# Nanobody substitutions at the surface of a Roseobacter acylphosphatase

The target is an acylphosphatase from Roseobacter sp., possibly one domain of a longer protein. Its site runs from a helix through a loop into a strand, with a neighboring strand alongside. The binder is a 116-residue nanobody. All structures and binding effects described here come from computation, and none from laboratory measurement.

Target sequence: MTASITLTGVLGPAPMLPWIEGHAAKLGIRMRVISASQTCIRFEATGAEEMLQALTLGCSLGPHGVWVETADLTTL

Starting nanobody: QVQLQESGGGLVQAGGSLRLSCAASGNTDGIAKTGWYRQAPGKEREFVAGIKGDDPVYADSVKGRFTISRDNAKNTVYLQMNSLKPEDTAVYYCAALDLVLAKRYWGQGTQVTVSS

Predicted structure:
Amino acid sequence: MTASITLTGVLGPAPMLPWIEGHAAKLGIRMRVISASQTCIRFEATGAEEMLQALTLGCSLGPHGVWVETADLTTL
Amino acid sequence: QVQLQESGGGLVQAGGSLRLSCAASGNTDGIAKTGWYRQAPGKEREFVAGIKGDDPVYADSVKGRFTISRDNAKNTVYLQMNSLKPEDTAVYYCAALDLVLAKRYWGQGTQVTVSS
């Protein structure tokens, strides 16, 4: 299953992207960053549906110093 | 279910201070983070400050003036607002994210008015 995941908030792509990549790898998810800014990160992810949902929920919490306002998963 | 109740709003002169409280009741075990948002008339609701664990995060417009803190014994999150400006005038809402239920809860809001 492939989905588009969009995160908004007070983000920092430098700490946020490695954090997302590390958690995706642990969940067996392959991902590709589409765009990233201080307020919005969008990426495509391929994996099991339950793992994609777990990744999206995990991103809602995020690493230290990051505040995720919205985390939306849209199937492709 | 979780209920959030804001208090501590009011009218204050520019340069003054207010302390907002967000008291949570109900089944609060799943709450992972709590934040403050504000909405001025004719504007979109915007993030002000949030706390998850011991990790506070602030919007740039309030850094150095506002402080968020948490009292777990009272299930209450506070927003200490110092050096208030007329631009801070808004209805302030607290919101909490429950990760167990994957639900966000909102309070009813408290008015903050900063006069010149």
């Amino acid at each position: 299953m492939t989905a588009s995941i969009t995160l908004t908030g007070v983000l920092g792509p430098a700490p946020m992207l490695p954090w997302i990549e590390g958690h995706a790898a642990k969940l067996g998810i392959r991902m590709r960053v589409i765009s990233a800014s201080q307020t919005c990160i969008r990426f495509e992810a391929t994996g099991a549906e339950e793992m994609l949902q777990a990744l999206t929920l995990g991103c809602s919490l995020g690493p230290h110093g990051v505040w995720v306002e919205t985390a939306d998963l849209t199937t492709l | 279910q979780v209920q959030l109740q804001e208090s501590g709003g009011g009218l204050v002169q520019a340069g003054g201070s207010l302390r907002l409280s967000c008291a949570a009741s109900g089944n609060t075990d799943g709450i992972a983070k709590t934040g403050w948002y504000r909405q001025a008339p004719g504007k979109e609701r915007e993030f002000v400050a949030g706390i998850k664990g011991d990790d506070p995060v602030y919007a740039d417009s309030v850094k150095g003036r506002f402080t968020i803190s948490r009292d777990n014994a009272k299930n209450t999150v506070y927003l200490q607002m110092n050096s208030l400006k007329p631009e801070d005038t808004a209805v302030y809402y607290c919101a909490a994210l429950d990760l167990v239920l994957a639900k966000r809860y909102w309070g009813q809001g408290t008015q903050v008015t900063v006069s010149s």

Numbering is sequential along each chain and follows no antibody scheme. On the target, the helix presents L57, S60 and L61, the loop spans G62 to V66, and the strands present V10 and W67 to E69. Each mutant is made from the best design so far and compared with it.

## CDR1 and the target's strands

For K33->W with V57->L, predicted binding moves sharply downward. In the starting design, binder K33 hydrogen-bonds to the backbone of target S60 and V68 and rests on W67, while binder V57 lies against target V10, G65 and W67. The mutant cannot be placed reliably on the target. Tryptophan lacks the flexible amine that reaches those backbone groups, a plausible cause, although leucine may contribute.

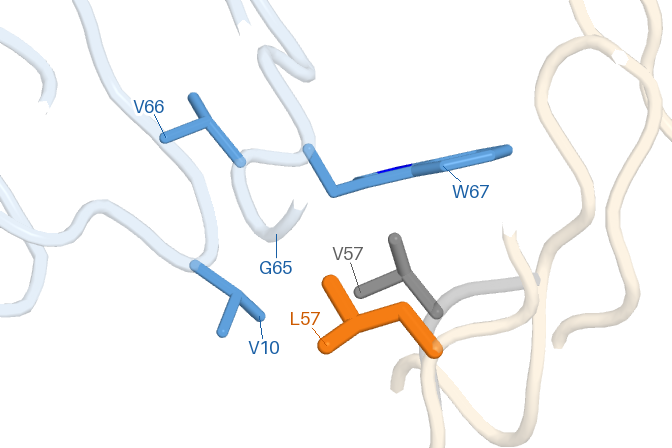
Binder V57->L near target V10, G65, V66 and W67, with the old side chain gray, the new one orange and target residues blue. Each close-up shows one of several predicted models, with close polar atoms joined by dashes; the text goes by what most predictions agree on, which may be fewer bonds.

G35->L with R104->S probably impairs binding severely, according to the prediction. Binder G35 only grazes target W67, and binder R104 hydrogen-bonds to the backbone of target E69. No dependable complex emerges. Leucine may crowd the space beside W67, and serine is probably too short to reach E69, but the two effects cannot be separated here.

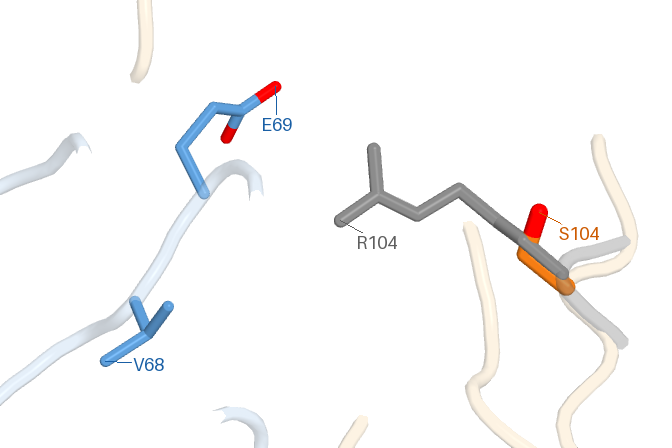
Binder R104->S near target V68 and E69, with the mutant laid onto the earlier design's pose.

If the binder takes on K33->W and V57->W, its predicted engagement with the target is greatly impaired. The binding arrangement is again uncertain. The lysine's amine is gone, and a large indole replaces the compact valine beside target W67. K33->W is shared with the first mutant, which casts suspicion on it without clearing either replacement for binder V57.

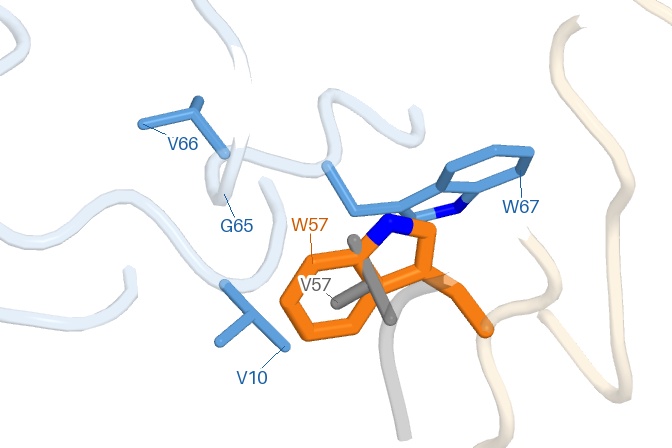
Binder V57->W near target V10, G65, V66 and W67.

With K33->D and G35->K, the direction of predicted binding is steeply downward. The mutant has no trustworthy placement. Aspartate is short and negatively charged, so it cannot donate the hydrogen bonds that binder K33 makes to the target backbone. A lysine two positions along apparently does not compensate, and may itself crowd target W67. The starting design remains the best so far.

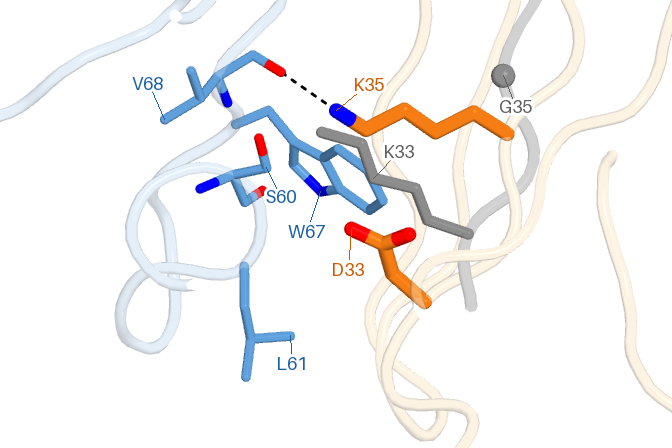
Binder K33->D and G35->K near target S60, L61, W67 and V68.

## CDR2 and the surroundings of the target's loop

T34->M with P56->T is predicted to improve binding. Binder residue 34 scarcely meets target W67 as either threonine or methionine, and residue 56 has no persistent target contact before or after. Elsewhere, binder F47 gains packing against target E69. The substituted residues' own contacts do not explain the result, so an indirect adjustment of the binder's shape is possible. Both substitutions are carried forward.

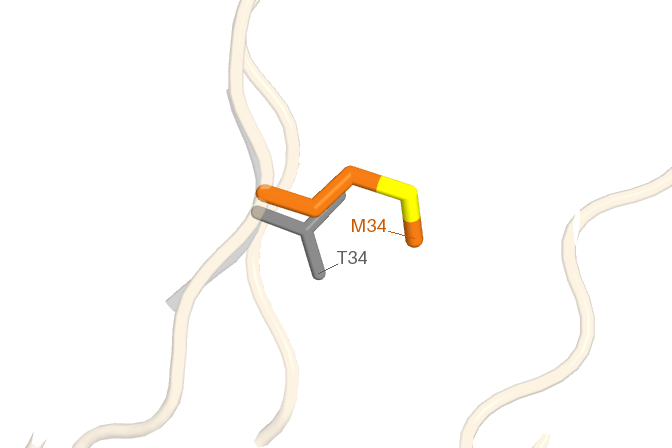
Binder T34->M, with no target residue close enough to be drawn.

If the binder takes on D55->F and L99->V, its engagement is expected to be much weaker. In the best design so far, binder D55 lies against target H64 and hydrogen-bonds to it and to the G65 backbone. Phenylalanine covers H64, G65 and V66 but forms neither bond, and binder V57 loses target G65. The shorter V99 keeps target L61 but no longer reaches target L57. Added nonpolar contact at the loop apparently cannot offset these losses.

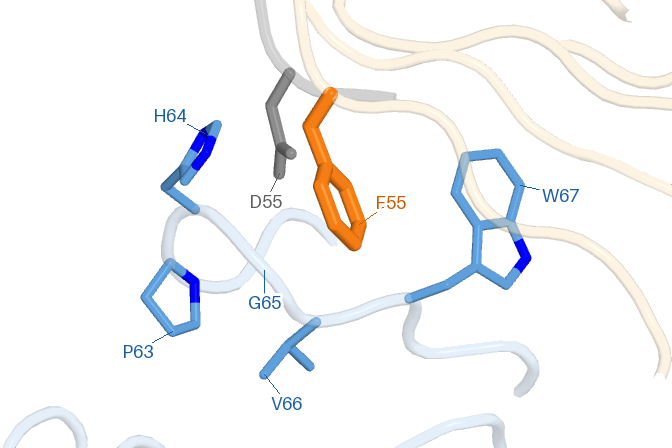
Binder D55->F beside the target stretch from P63 to W67.

For G50->Q with V57->I, predicted binding falls a long way. Binder G50 just brushes target W67, and the mutant yields no reliable complex. Isoleucine adds only one carbon to valine, whereas glutamine puts a long polar side chain where there was none. Crowding at binder position 50 is therefore the more natural inference, though this pair does not isolate it.

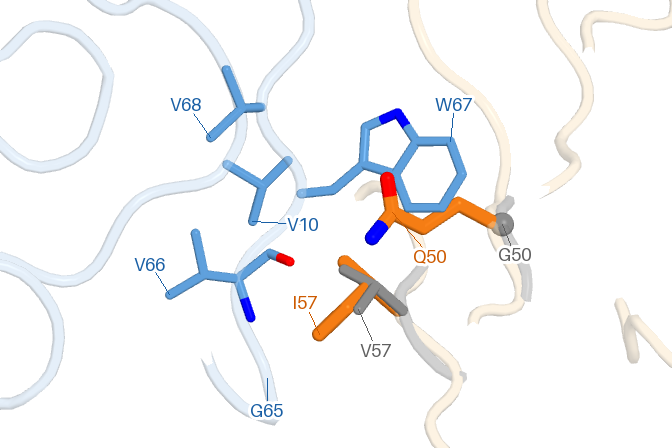
Binder V57->I and G50->Q near target V10 and G65 to V68, with the mutant laid onto the earlier design's pose.

## CDR3, the target's helix and the adjoining surface

L99->F with R104->N probably improves binding, as modelled. Binder F99 keeps the leucine's contacts with target L57 and L61 and adds G58, consistent with a broad ring suiting this nonpolar helix face. Binder N104 gives up the arginine's bond to the target E69 backbone, so that bond appears dispensable. Binder K33 gains packing on target L61, while binder K52 loses its bond to the target G62 backbone. Both substitutions are kept, and the credit belongs to the pair.

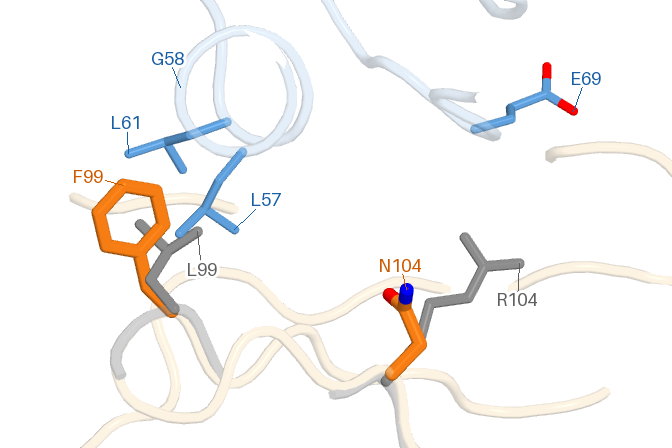
Binder L99->F and R104->N near target L57, G58, L61 and E69.

If the binder takes on K33->Q and L97->H, its computed engagement is strongly impaired. Binder Q33 retains target W67 and the V68 backbone bond but loses the S60 bond and the L61 packing. Binder L97 rests on target S60, whereas histidine only skims V68 and E69. Binder F47, K52 and F99 also lose packing on target E69, L61 and L57, respectively. The pair seems to loosen the hold on the helix in particular.

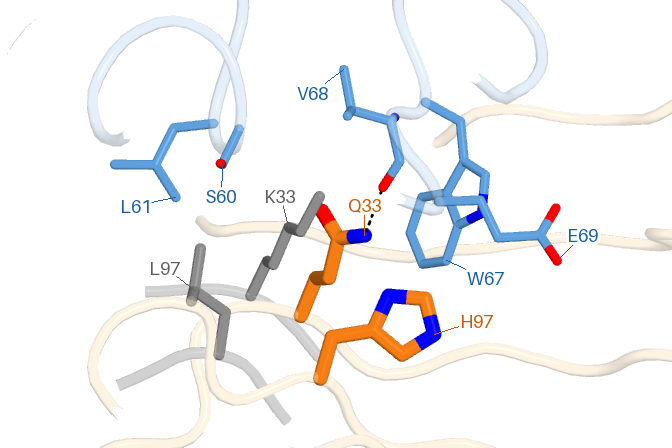
Binder K33->Q and L97->H near target S60, L61, W67, V68 and E69.

With G50->V and V57->S, the predicted direction is sharply downward. The complex cannot be modelled with confidence. Valine introduces branched bulk at binder position 50, close to target W67, while serine removes the nonpolar surface that binder V57 offers to target V10 and W67. Either change could unsettle the fit around the indole.

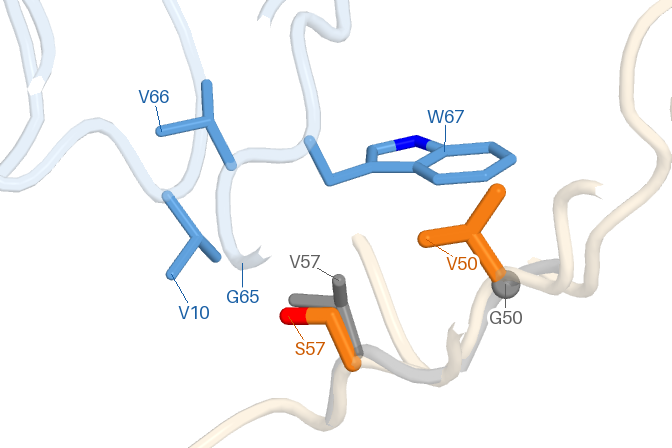
Binder V57->S and G50->V near target V10, G65, V66 and W67, with the mutant laid onto the earlier design's pose.

A32->T with V57->F is expected to impair binding considerably. Binder residue 32 remains marginal to target L61. Binder F57 keeps target G65 and W67 but exchanges V10 for V66. Binder K52 gains packing on target W67, while binder K33 loses target L61 and binder F47 loses target E69. These scattered changes suggest that the ring shifts the interface, although threonine's share is unknown.

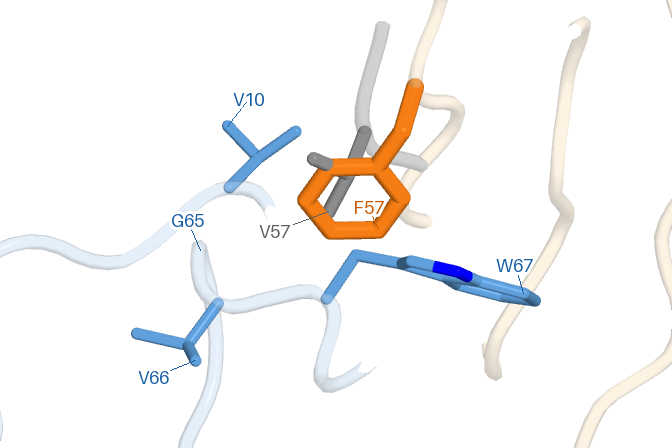
Binder V57->F near target V10, G65, V66 and W67.

If the binder takes on L97->W and K103->R, its predicted engagement is enhanced. Binder L97 packs only against target S60, whereas tryptophan spans L57, S60 and L61. Binder residue 103 has no stable target contact in either form. Some neighboring contacts disappear: binder K33 with target L61, binder F99 with target G58, and binder A102 with target L57. The indole's wider coverage of the helix is the likeliest explanation, though it is not tested alone. Both substitutions are carried forward.

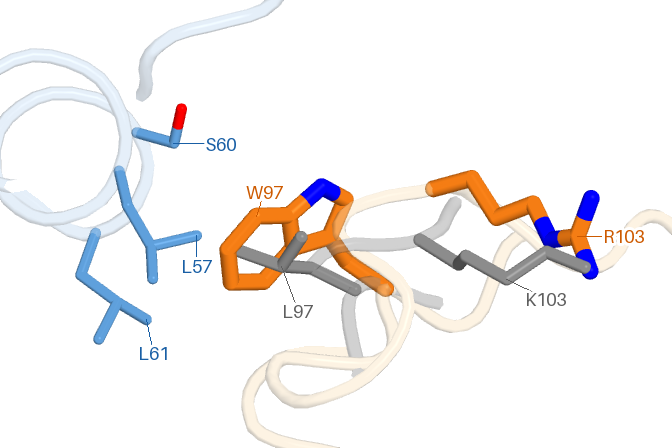
Binder L97->W and K103->R, shown with target L57, S60 and L61.

## The loop and helix faces together

For D55->N with V57->M, predicted binding shifts far downward. Binder N55 keeps the hydrogen bond and packing with target H64 but loses the G65 backbone bond. Binder M57, like phenylalanine before it, touches target G65, V66 and W67 and leaves V10. The loss of G65 bonding, of V10 packing, or of both may account for the drop.

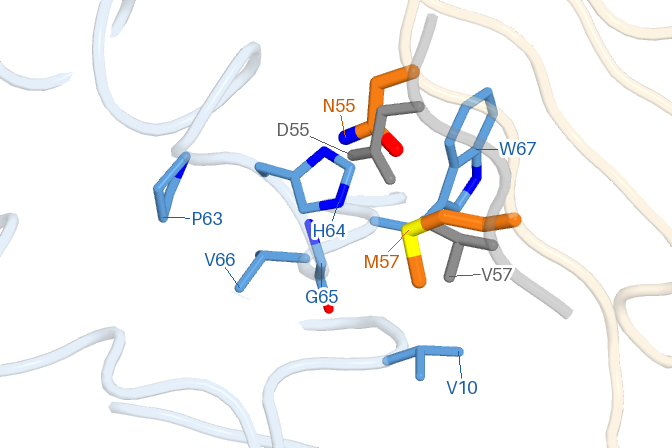
Binder V57->M and D55->N near target V10 and P63 to W67.

W97->F with F99->L probably makes little difference to predicted binding. Binder F97 retains target L57 and S60 but does not extend to L61. Binder residue 99 contacts target L57 as either phenylalanine or leucine. The helix thus seems to accept more than one combination of sizeable hydrophobic side chains. With no clear gain, the best design so far keeps W97 and F99.

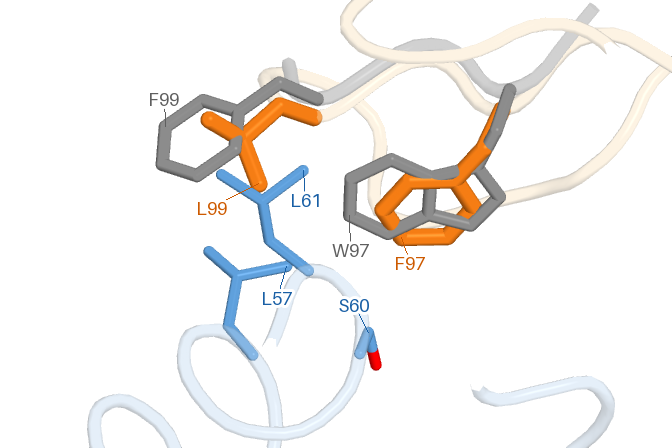
Binder W97->F and F99->L near target L57, S60 and L61.

If the binder takes on G50->A and F99->I, its engagement is predicted to be severely impaired. No credible placement is found. Every replacement of binder G50 has had this result, suggesting that even a methyl group is too much near target W67. However, isoleucine branches close to the backbone, like the valine tried earlier at position 99, and may fit target L57 poorly.

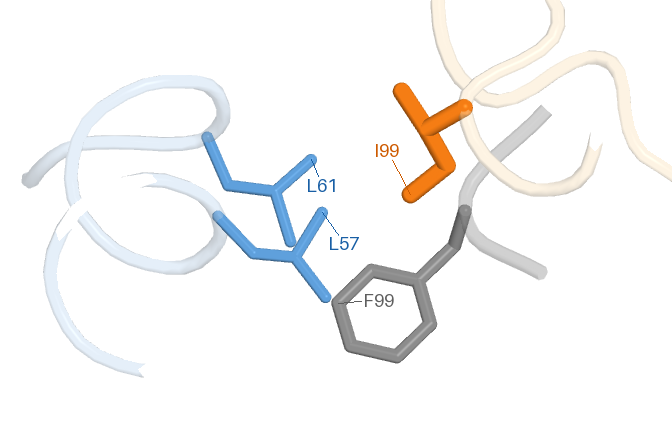
Binder F99->I near target L57 and L61.

With D55->S and V57->I, predicted binding shows no clear movement either way. Binder S55 loses the hydrogen bond to target H64 but keeps its packing there and the G65 backbone bond. Binder I57 preserves target V10, G65 and W67 and adds V66. Unlike the asparagine and methionine pair, this mutant retains both G65 bonding and V10 packing, which may explain its tolerance. It also points to glutamine as the problem in the earlier G50->Q and V57->I pair. Neither substitution is adopted.

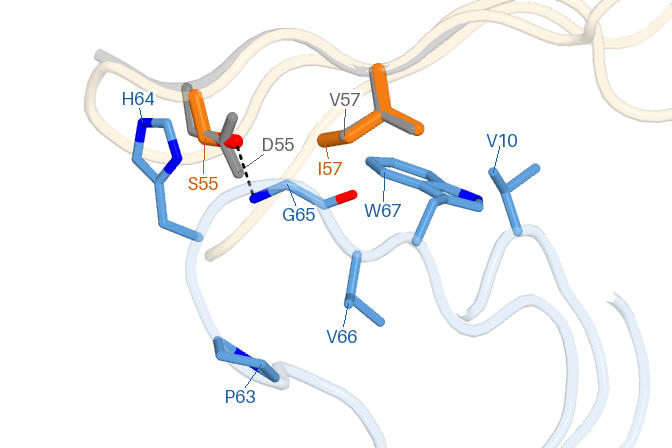
Binder V57->I and D55->S near target V10 and P63 to W67.

## The complete interface

The best design overall carries T34->M, P56->T, L97->W, L99->F, K103->R and R104->N. Its predicted binding is far better than that of the starting nanobody, and its interface is modelled with confidence.

Final nanobody: QVQLQESGGGLVQAGGSLRLSCAASGNTDGIAKMGWYRQAPGKEREFVAGIKGDDTVYADSVKGRFTISRDNAKNTVYLQMNSLKPEDTAVYYCAAWDFVLARNYWGQGTQVTVSS

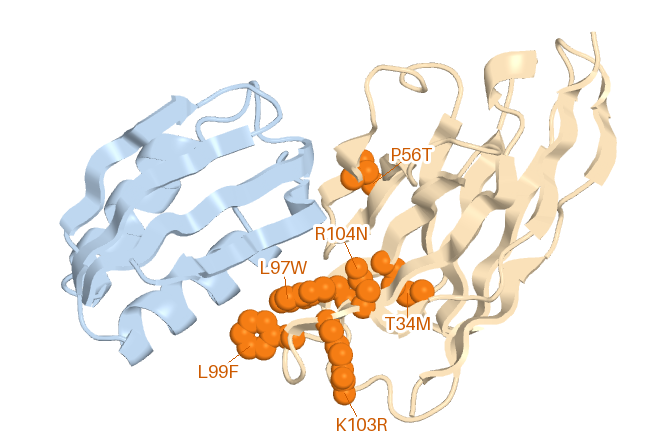
The whole final complex, with the target pale blue, the binder pale orange and the side chains that differ from the start as orange spheres.

Because substitutions come in pairs, preferences at single positions remain inferences. At the target's helix, the predictions favor large hydrophobic side chains in CDR3: tryptophan or phenylalanine at binder position 97, and phenylalanine or leucine at 99. Histidine at 97 and valine or isoleucine at 99 occur only in mutants predicted to bind much worse.

Along the target's exposed backbone, the predictions favor keeping binder K33, bonded to S60 and V68, and a small polar residue at position 55, aspartate or serine, bonded to G65. Binder K52 bonds to target L61, P63 and V66, while framework Y37 and F47 engage target W67 and E69. These three binder residues are never varied, so their necessity is untested.

Around target W67, the predictions favor a close fit: glycine at binder positions 35 and 50, and valine or isoleucine at 57, in contact with target V10. They argue against replacing K33, adding side chains at either glycine, or placing methionine or an aromatic ring at binder position 57.